Mutations in a nanobody designed against a TRM5/TYW2-like methyltransferase

The target was a TRM5/TYW2-like methyltransferase domain-containing protein from Thermoanaerobacteraceae.

Target sequence: MWKYVVPGIPDEYFEKDNFPMTKEEIRVLSISKLKLKEDSILWDIGAGTGSISVEAALLSNKGTVYAIEKEREGIELINKNVSKFAVTNLVTVLGEAPEVLFPLPQPDRVFIGGSGKRIQDILEVVDEKLRKKGILVANAITLETMWALTDFLKKRPYKVEVLSVSIAVSKSAGDKTMMIARNPIYIITGQKEG

Starting nanobody (VHH), numbered sequentially: QWQLVESGGGLVQAGGSLRLSCTASGRTISSIAMGWYRQTAGNEREWVAFITSKGRTYYADSVKGRFTISRDNAKNTVYLQMNSLKPEDTAVYYCARDGPPKRSKQEKPYWGQGTPVTVSS

The predicted pose of the binder on its target:
Amino acid sequence: MWKYVVPGIPDEYFEKDNFPMTKEEIRVLSISKLKLKEDSILWDIGAGTGSISVEAALLSNKGTVYAIEKEREGIELINKNVSKFAVTNLVTVLGEAPEVLFPLPQPDRVFIGGSGKRIQDILEVVDEKLRKKGILVANAITLETMWALTDFLKKRPYKVEVLSVSIAVSKSAGDKTMMIARNPIYIITGQKEG
Amino acid sequence: QWQLVESGGGLVQAGGSLRLSCTASGRTISSIAMGWYRQTAGNEREWVAFITSKGRTYYADSVKGRFTISRDNAKNTVYLQMNSLKPEDTAVYYCARDGPPKRSKQEKPYWGQGTPVTVSS
């Protein structure tokens, strides 16, 4: 059970095995940029372990989170984390985007955590389904992914922001403290204007 | 207070063709993505085809190459051309739009009434 009223569940609280997961600091920033409402409908595309989905579901307790993941192992981890945090408003969706997105309810918020080779097709469907004034947030670790996201959004009526985020975290080494840097992450936010 | 009305279903021999229509009233669909779904007795509805407002199309593997979705915005209508029909295509066919978030029950109807298709062997 997460007893706090803010995001930032420590990474070690999630069941993840070796499955990729958005780290806490990036997760908090991404959720902040989503600007979730109490009753938001969120698509978490490429949900992985479900860390974004779980935190979002706890914040939008009158809304619904759709955690979309193509790997069965990921769905199993999401279900474990849903149980662990007693989440009741999260729906798992096994399948590959964009096709699995077609029957889902129209979202007012979309998070893209992983898209693989299908990013263009996923963005096309997200652009069709996202409500007017809705918000898309995506994380990119490569310049190519960042370009694909910004190029797509800038050619359409979105207000676009890119954050470049660099994080270093302290680690004890005997009686000293070292700072351990993580790879930079880009957080792309698009607000649909109309 | 808008409606979707499916039509064009019927009985057809295997290998035959049908063209389904979905006409919207009360609102224009020119800026809205539209889809076709089908349902057999005792099963959940399955997605068949999807068309974006810009005309890009997507198909389920079971119908790819045989079915074609299209739209005529002037007639406020979406079509499903079904060729090389097989007995397993027998179902009630529904069209649907992207709707408001499901958190509100006031957002019905999401589906039309459906149009039955029977493919005899």
């Amino acid at each position: 059970m997460w007893k706090y009223v803010v995001p930032g569940i420590p990474d070690e609280y999630f069941e993840k095995d070796n499955f990729p997961m958005t780290k806490e600091e990036i997760r908090v920033l991404s959720i902040s940029k989503l600007k979730l409402k109490e009753d938001s409908i969120l698509w978490d595309i490429g949900a992985g372990t479900g860390s974004i989905s779980v935190e979002a579901a706890l914040l939008s307790n009158k809304g619904t989170v759709y955690a979309i993941e193509k790997e069965r192992e990921g769905i199993e981890l999401i279900n474990k984390n849903v149980s662990k945090f007693a989440v009741t408003n999260l729906v798992t969706v096994l399948g590959e985007a964009p096709e699995v997105l077609f029957p889902l309810p129209q979202p007012d918020r979309v998070f893209i955590g992983g898209s693989g080779k299908r990013i263009q097709d996923i963005l096309e469907v997200v652009d069709e389904k996202l409500r007017k004034k809705g918000i898309l947030v995506a994380n990119a670790i490569t310049l190519e992914t960042m370009w694909a996201l910004t190029d797509f959004l800038k050619k359409r009526p979105y207000k676009v922001e890119v954050l470049s985020v660099s994080i270093a975290v302290s680690k004890s080494a005997g009686d000293k403290t070292m700072m351990i840097a993580r790879n930079p992450i880009y957080i792309i936010t698009g607000q649909k204007e109309g | 207070q808008w409606q979707l009305v499916e039509s064009g279903g019927g009985l057809v021999q295997a290998g035959g063709s049908l063209r389904l229509s979905c006409t919207a009233s009360g609102r224009t669909i020119s800026s809205i993505a539209m889809g076709w779904y089908r349902q057999t007795a005792g099963n959940e509805r399955e997605w068949v085809a999807f068309i974006t407002s810009k005309g890009r199309t997507y198909y389920a593997d079971s119908v790819k190459g045989r079915f074609t979705i299209s739209r005529d915005n002037a007639k406020n209508t979406v079509y499903l051309q079904m060729n090389s029909l097989k007995p397993e295509d027998t179902a009630v066919y529904y069209c649907a739009r992207d709707g408001p978030p499901k958190r509100s029950k006031q957002e019905k109807p999401y589906w039309g009434q459906g149009t039955p298709v029977t493919v005899s062997s």

All structures and binding outcomes described here were computed predictions, and none was measured.

1. The first candidate, A33->D + R56->S + R103->G, underperformed the starting template in silico. In the template, A33 of CDR1 lay against target E128, R56 of CDR2 formed a salt bridge with target D121, and R103 of CDR3 had no stable partner. The candidate could not be placed reliably. Adding an acid beside E128 and removing the salt bridge were both plausible costs, but their effects could not be separated.

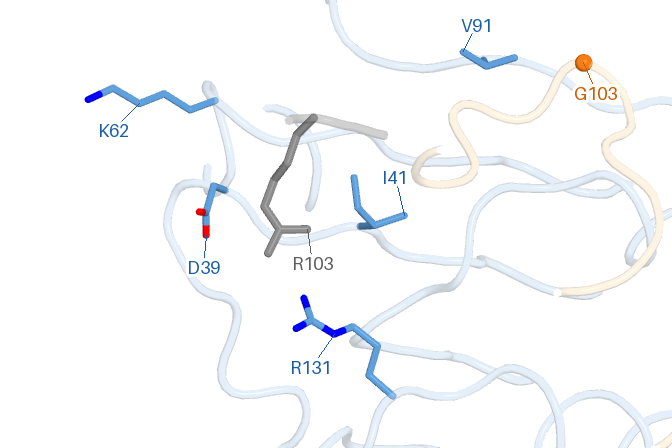
R103->G superposed on the template's pose, with the old side chain in gray, the new residue in orange, and target D39, I41, K62, V91 and R131 in blue. Dashes in these pictures mark polar contacts in a single prediction; the text counts only contacts that most of the models share.

2. With T52->Y in CDR2, the nanobody underperformed the template in silico. The threonine had rested against target E128, whereas the tyrosine candidate had no dependable binding pose. A large, rigid ring may have fitted this position poorly.

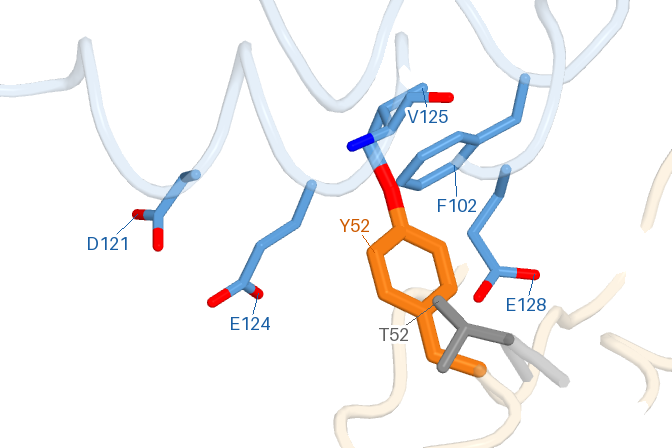
T52->Y with target F102, E124, V125 and E128.

3. The CDR2 mutation Y58->V also underperformed in silico. Y58 had packed against target F102, and without it the predicted arrangement became uncertain. Valine is hydrophobic but short, and probably could not replace the contact between two aromatic rings.

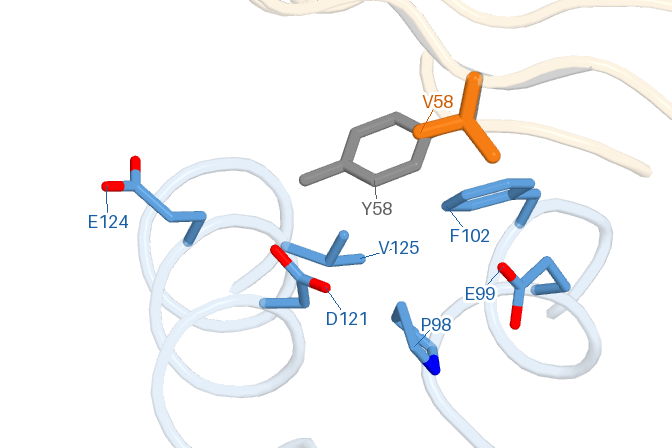
Y58->V overlaid on the template's pose, near target P98, F102 and V125.

4. Introducing F50->K in CDR2 gave a candidate that underperformed in silico. F50 had been another aromatic partner of target F102. No reliable complex emerged with lysine, which suggested that a charged group was a poor substitute in this nonpolar contact.

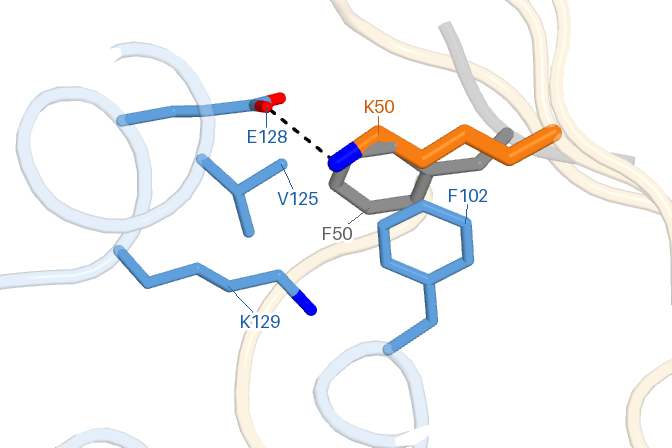
F50->K with target F102, V125, E128 and K129.

5. The Y58->F candidate outperformed the starting design in silico and became the template. Where tyrosine had packed only against target F102, phenylalanine also met P98, D121 and V125. Removing the hydroxyl probably let the ring settle more fully into this largely hydrophobic patch.

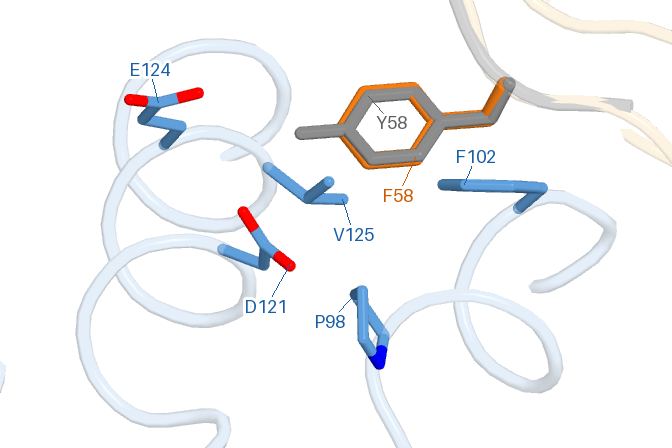
Y58->F among target P98, F102, D121 and V125.

6. The combination K54->Y + R97->Y + K105->E + Q106->N underperformed by a wide margin in silico. K54 of CDR2 had sat near the like-charged target R156. In CDR3, R97 had only grazed target Q106 and K129, while the binder's K105 and Q106 had no lasting contacts. The candidate had no trustworthy pose, and these sparse contacts did not explain so large a decline.

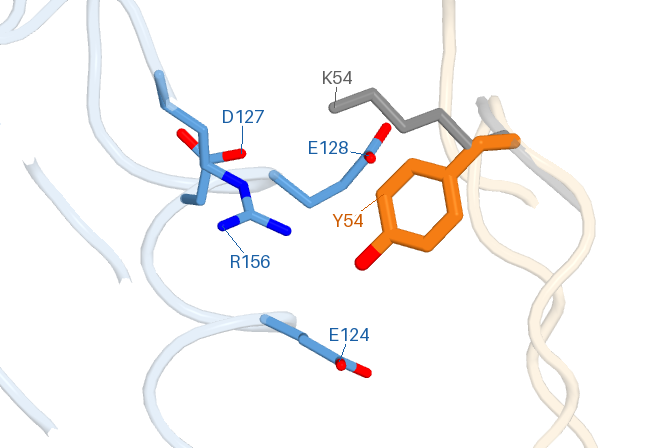
K54->Y with target E124, D127, E128 and R156.

7. F58->K markedly underperformed the template in silico. It removed the ring that lay against target P98, F102, D121 and V125, and the nanobody could no longer be positioned with confidence. Together with the valine and tyrosine results, this suggested that the site favored a side chain both large and nonpolar.

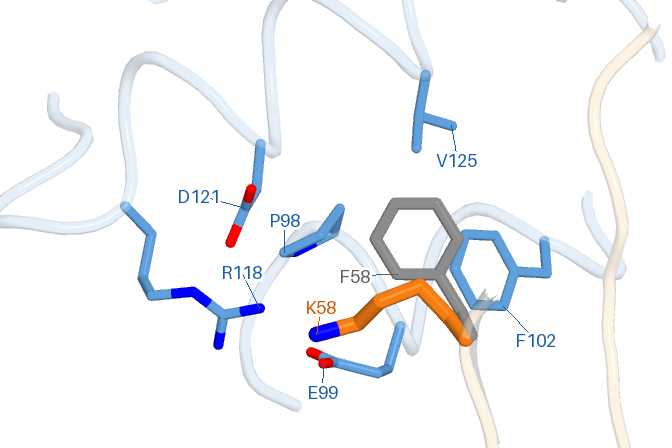
F58->K superposed on the template's pose, near target P98, F102, D121 and V125.

8. A33->G + G99->N + S104->T + K105->L outperformed the template in silico, and all four mutations were carried forward. G33 gave up alanine's packing against target E128 but kept the backbone hydrogen bond to it. In CDR3, G99 had merely brushed target F102 and P103, whereas N99 packed against P103 and hydrogen-bonded to its backbone. Binder positions 104 and 105 remained without stable partners. The pose shifted, bringing binder F50 against target E128 and K129, while binder Y37 lost its packing with P103. Either the new hydrogen bond or the reseating may have helped, but no mutation was tested alone.

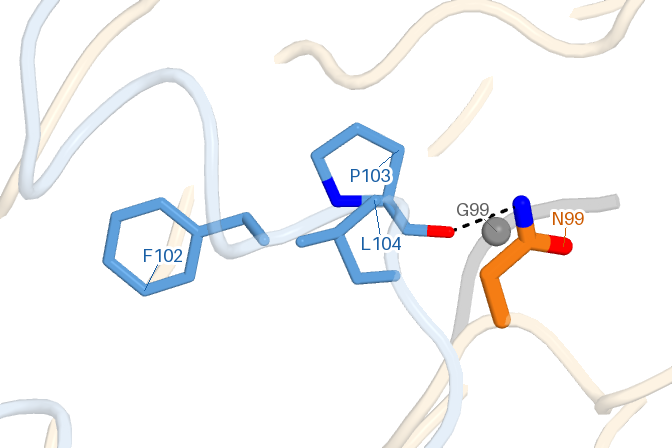
G99->N beside target F102, P103 and L104.

9. The candidate K54->R + R56->K + K108->A performed about as well as the template in silico and was not adopted. Binder position 54 still held a positive charge near target R156, and position 108 in CDR3 stayed unengaged. R56 had by now bridged both target D121 and E124, while K56 reached only D121, and framework W47 lost contact with target P103. Conserving both CDR2 charges may have limited the effect.

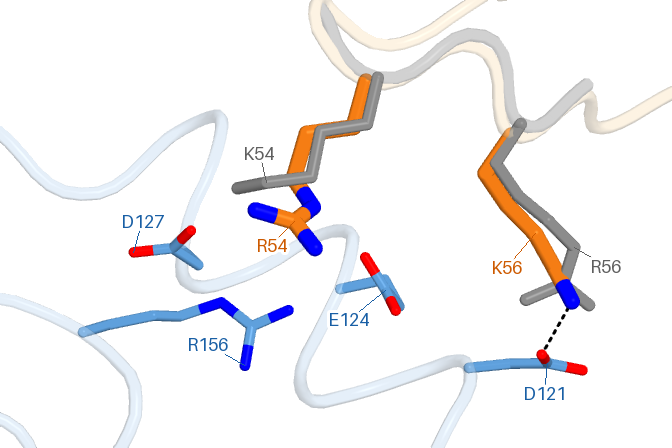
K54->R + R56->K with target D121, E124, D127 and R156.

10. With D98->W in CDR3, the design underperformed severely in silico. Aspartate had formed a salt bridge with target K129. Tryptophan instead packed against target F102, V125, E128 and K129 and hydrogen-bonded to the F102 backbone, while binder W47 and F50 lost their respective contacts with P103 and K129. The bulky ring's new contacts apparently did not repay the loss of a charge pair and the disturbance of its neighbors.

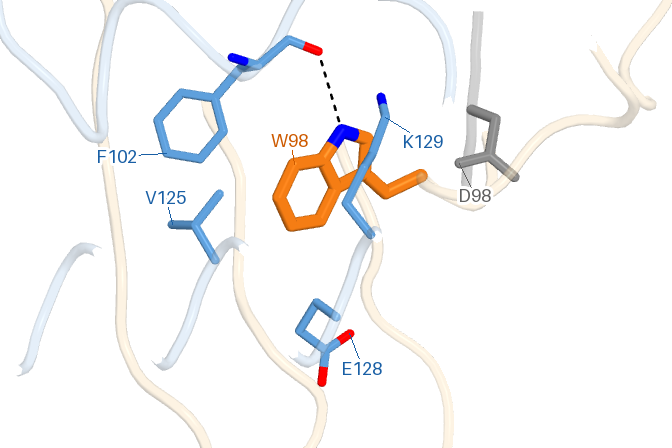
D98->W with target F102, V125, E128 and K129, the template overlaid on the new pose.

11. T52->K greatly underperformed in silico. Threonine had packed against target E128, and although lysine might seem suited to that acidic neighbor, no convincing pose was obtained. As with tyrosine, the difficulty may have been fitting a long side chain into a packing position.

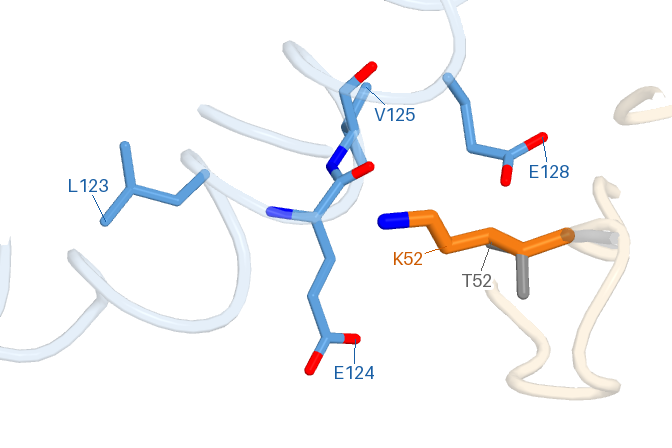
T52->K placed on the template's pose, near target L123, E124, V125 and E128.

12. The CDR3 mutation P101->K outperformed the template by a wide margin in silico and was retained. Proline had made only glancing contact with target P105, and lysine had no stable partner. The gains appeared elsewhere: binder K54 formed a salt bridge with target D127, framework K64 formed one with target E99, and binder D98 packed against target Q106. Releasing proline's backbone constraint may have allowed the whole nanobody to seat better.

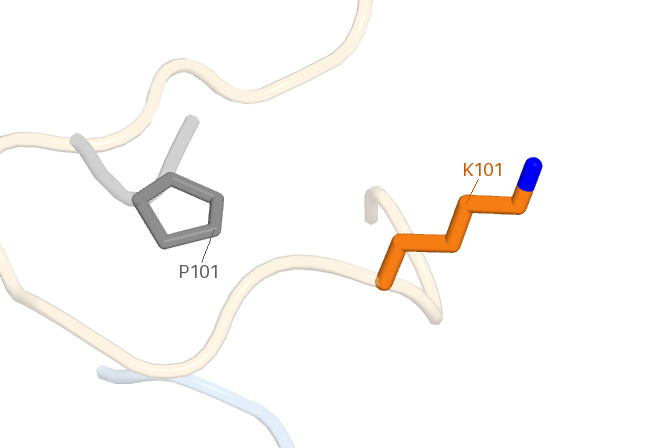
P101->K with the template overlaid on the new pose and no target residue near enough to draw.

13. T52->L + T57->A + K102->A outperformed in silico and supplied the next template. L52 kept threonine's contact with target E128 and added F102 and E124, suggesting that a medium-sized aliphatic side chain fitted where tyrosine and lysine had not. In CDR3, K102 had lain against target P105, whereas A102 hydrogen-bonded through its backbone to target R131. Binder position 57 had no persistent contact in either form. The gain could not be assigned to one mutation.

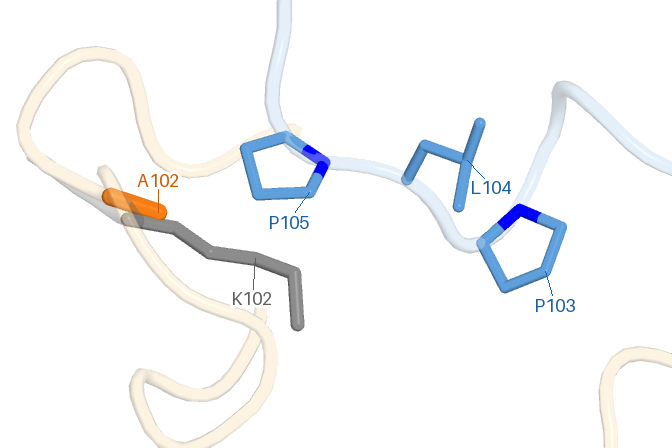
K102->A beside target P103, L104 and P105.

14. The candidate F50->D + S53->K + D98->S + L105->R underperformed in silico. D50 still touched target F102 but no longer E128 or K129. K53 kept the backbone hydrogen bond to target E128, but packing replaced serine's side-chain bond. S98 offered a backbone hydrogen bond to target K129 in place of the salt bridge and packing, and R105 lost the contacts that leucine had acquired with target Y66 and L104. Binder N99 gained contacts with E128 and K129, but binder K54 and K64 lost their salt bridges, and P100 its bond to target R131. These dispersed losses probably outweighed the gains.

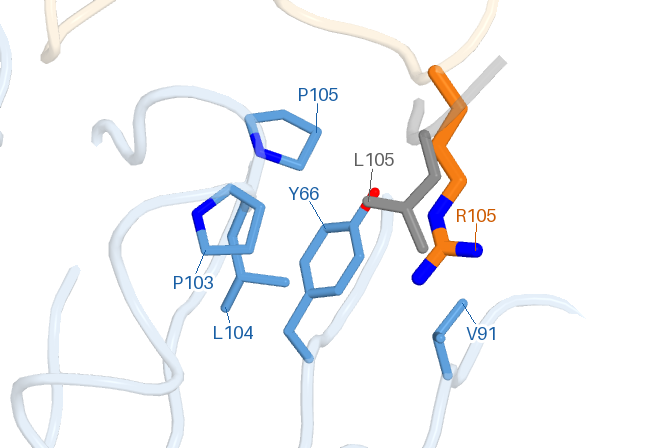
L105->R with target Y66, V91, P103, L104 and P105.

15. Combining R56->Y + D98->E + A102->Y produced a design that underperformed heavily in silico. Y56 replaced the salt bridges to target D121 and E124 with a hydrogen bond and packing, respectively. E98 still paired with target K129 but lost Q106, and Y102 skimmed target P105 without the backbone bond to R131. Binder F50, L52 and K64 also lost contacts with target K129, F102 and E99, respectively. Poorer charge pairing and a disturbed CDR3 may both have contributed.

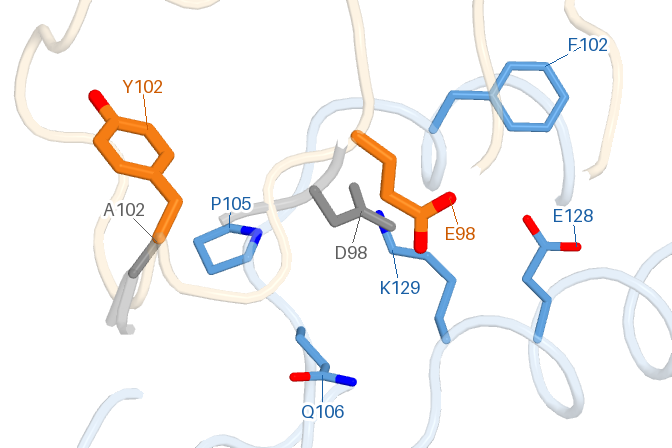
D98->E + A102->Y with target F102, P105, Q106, E128 and K129.

16. P100->G in CDR3 strongly underperformed the template in silico. The backbone of P100 had hydrogen-bonded to target R131, whereas glycine scarcely reached target Q106. Binder A102 also lost its bond to R131, L52 its packing with target F102, and K64 its salt bridge to target E99. Unlike the proline at position 101, this one probably held the loop in a useful shape.

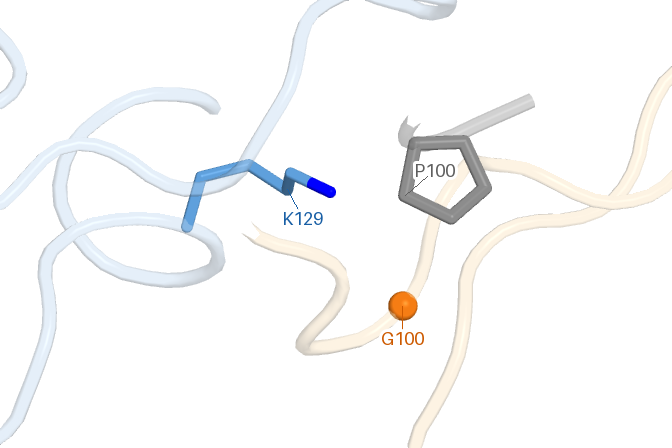
P100->G near target K129, with the template superposed on the new pose.

The best design was candidate 13, which far outperformed the starting nanobody in silico and had a confidently predicted interface. It carried A33->G + T52->L + T57->A + Y58->F + G99->N + P101->K + K102->A + S104->T + K105->L.

Final sequence: QWQLVESGGGLVQAGGSLRLSCTASGRTISSIGMGWYRQTAGNEREWVAFILSKGRAFYADSVKGRFTISRDNAKNTVYLQMNSLKPEDTAVYYCARDNPKARTLQEKPYWGQGTPVTVSS

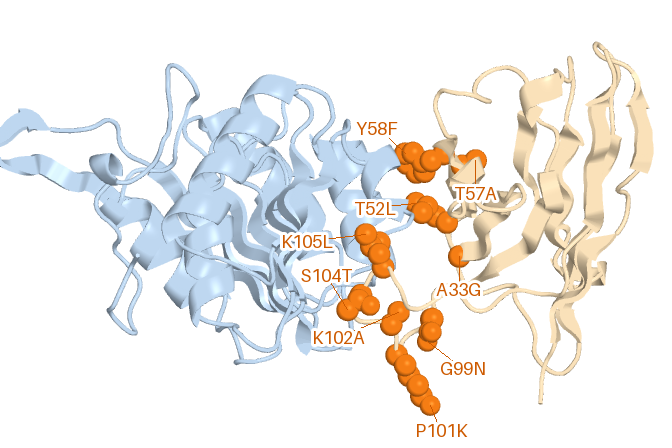
The whole final complex, with the target in pale blue, the binder in pale orange and the side chains that differ from the start as orange spheres.

The predictions favored a nonpolar cluster around target F102, built from aromatic binder residues W47, F50 and F58 and a medium-sized aliphatic residue at position 52. Complementary charges surrounded it: binder K54 paired with target D127, R56 with D121 and E124, K64 with E99, and the short acid D98 with K129. Small residues, G33 and S53, hydrogen-bonded to target E128. In CDR3, the favored design kept proline at 100 and had lysine in place of proline at 101. The backbones of P100 and A102 engaged target R131, while binder R103 reached target D39, I41 and Y66, and L105 lay against target Y66 and L104.

The predictions disfavored lysine at binder positions 50, 52 and 58, valine at 58, bulky rings at 52 and 98, and glycine at 100. Candidates that removed the positive charge at 56 also underperformed, though always with other mutations present. Overall, a mutation was better judged by its effect on the whole modelled interface than by the contacts of the new side chain alone.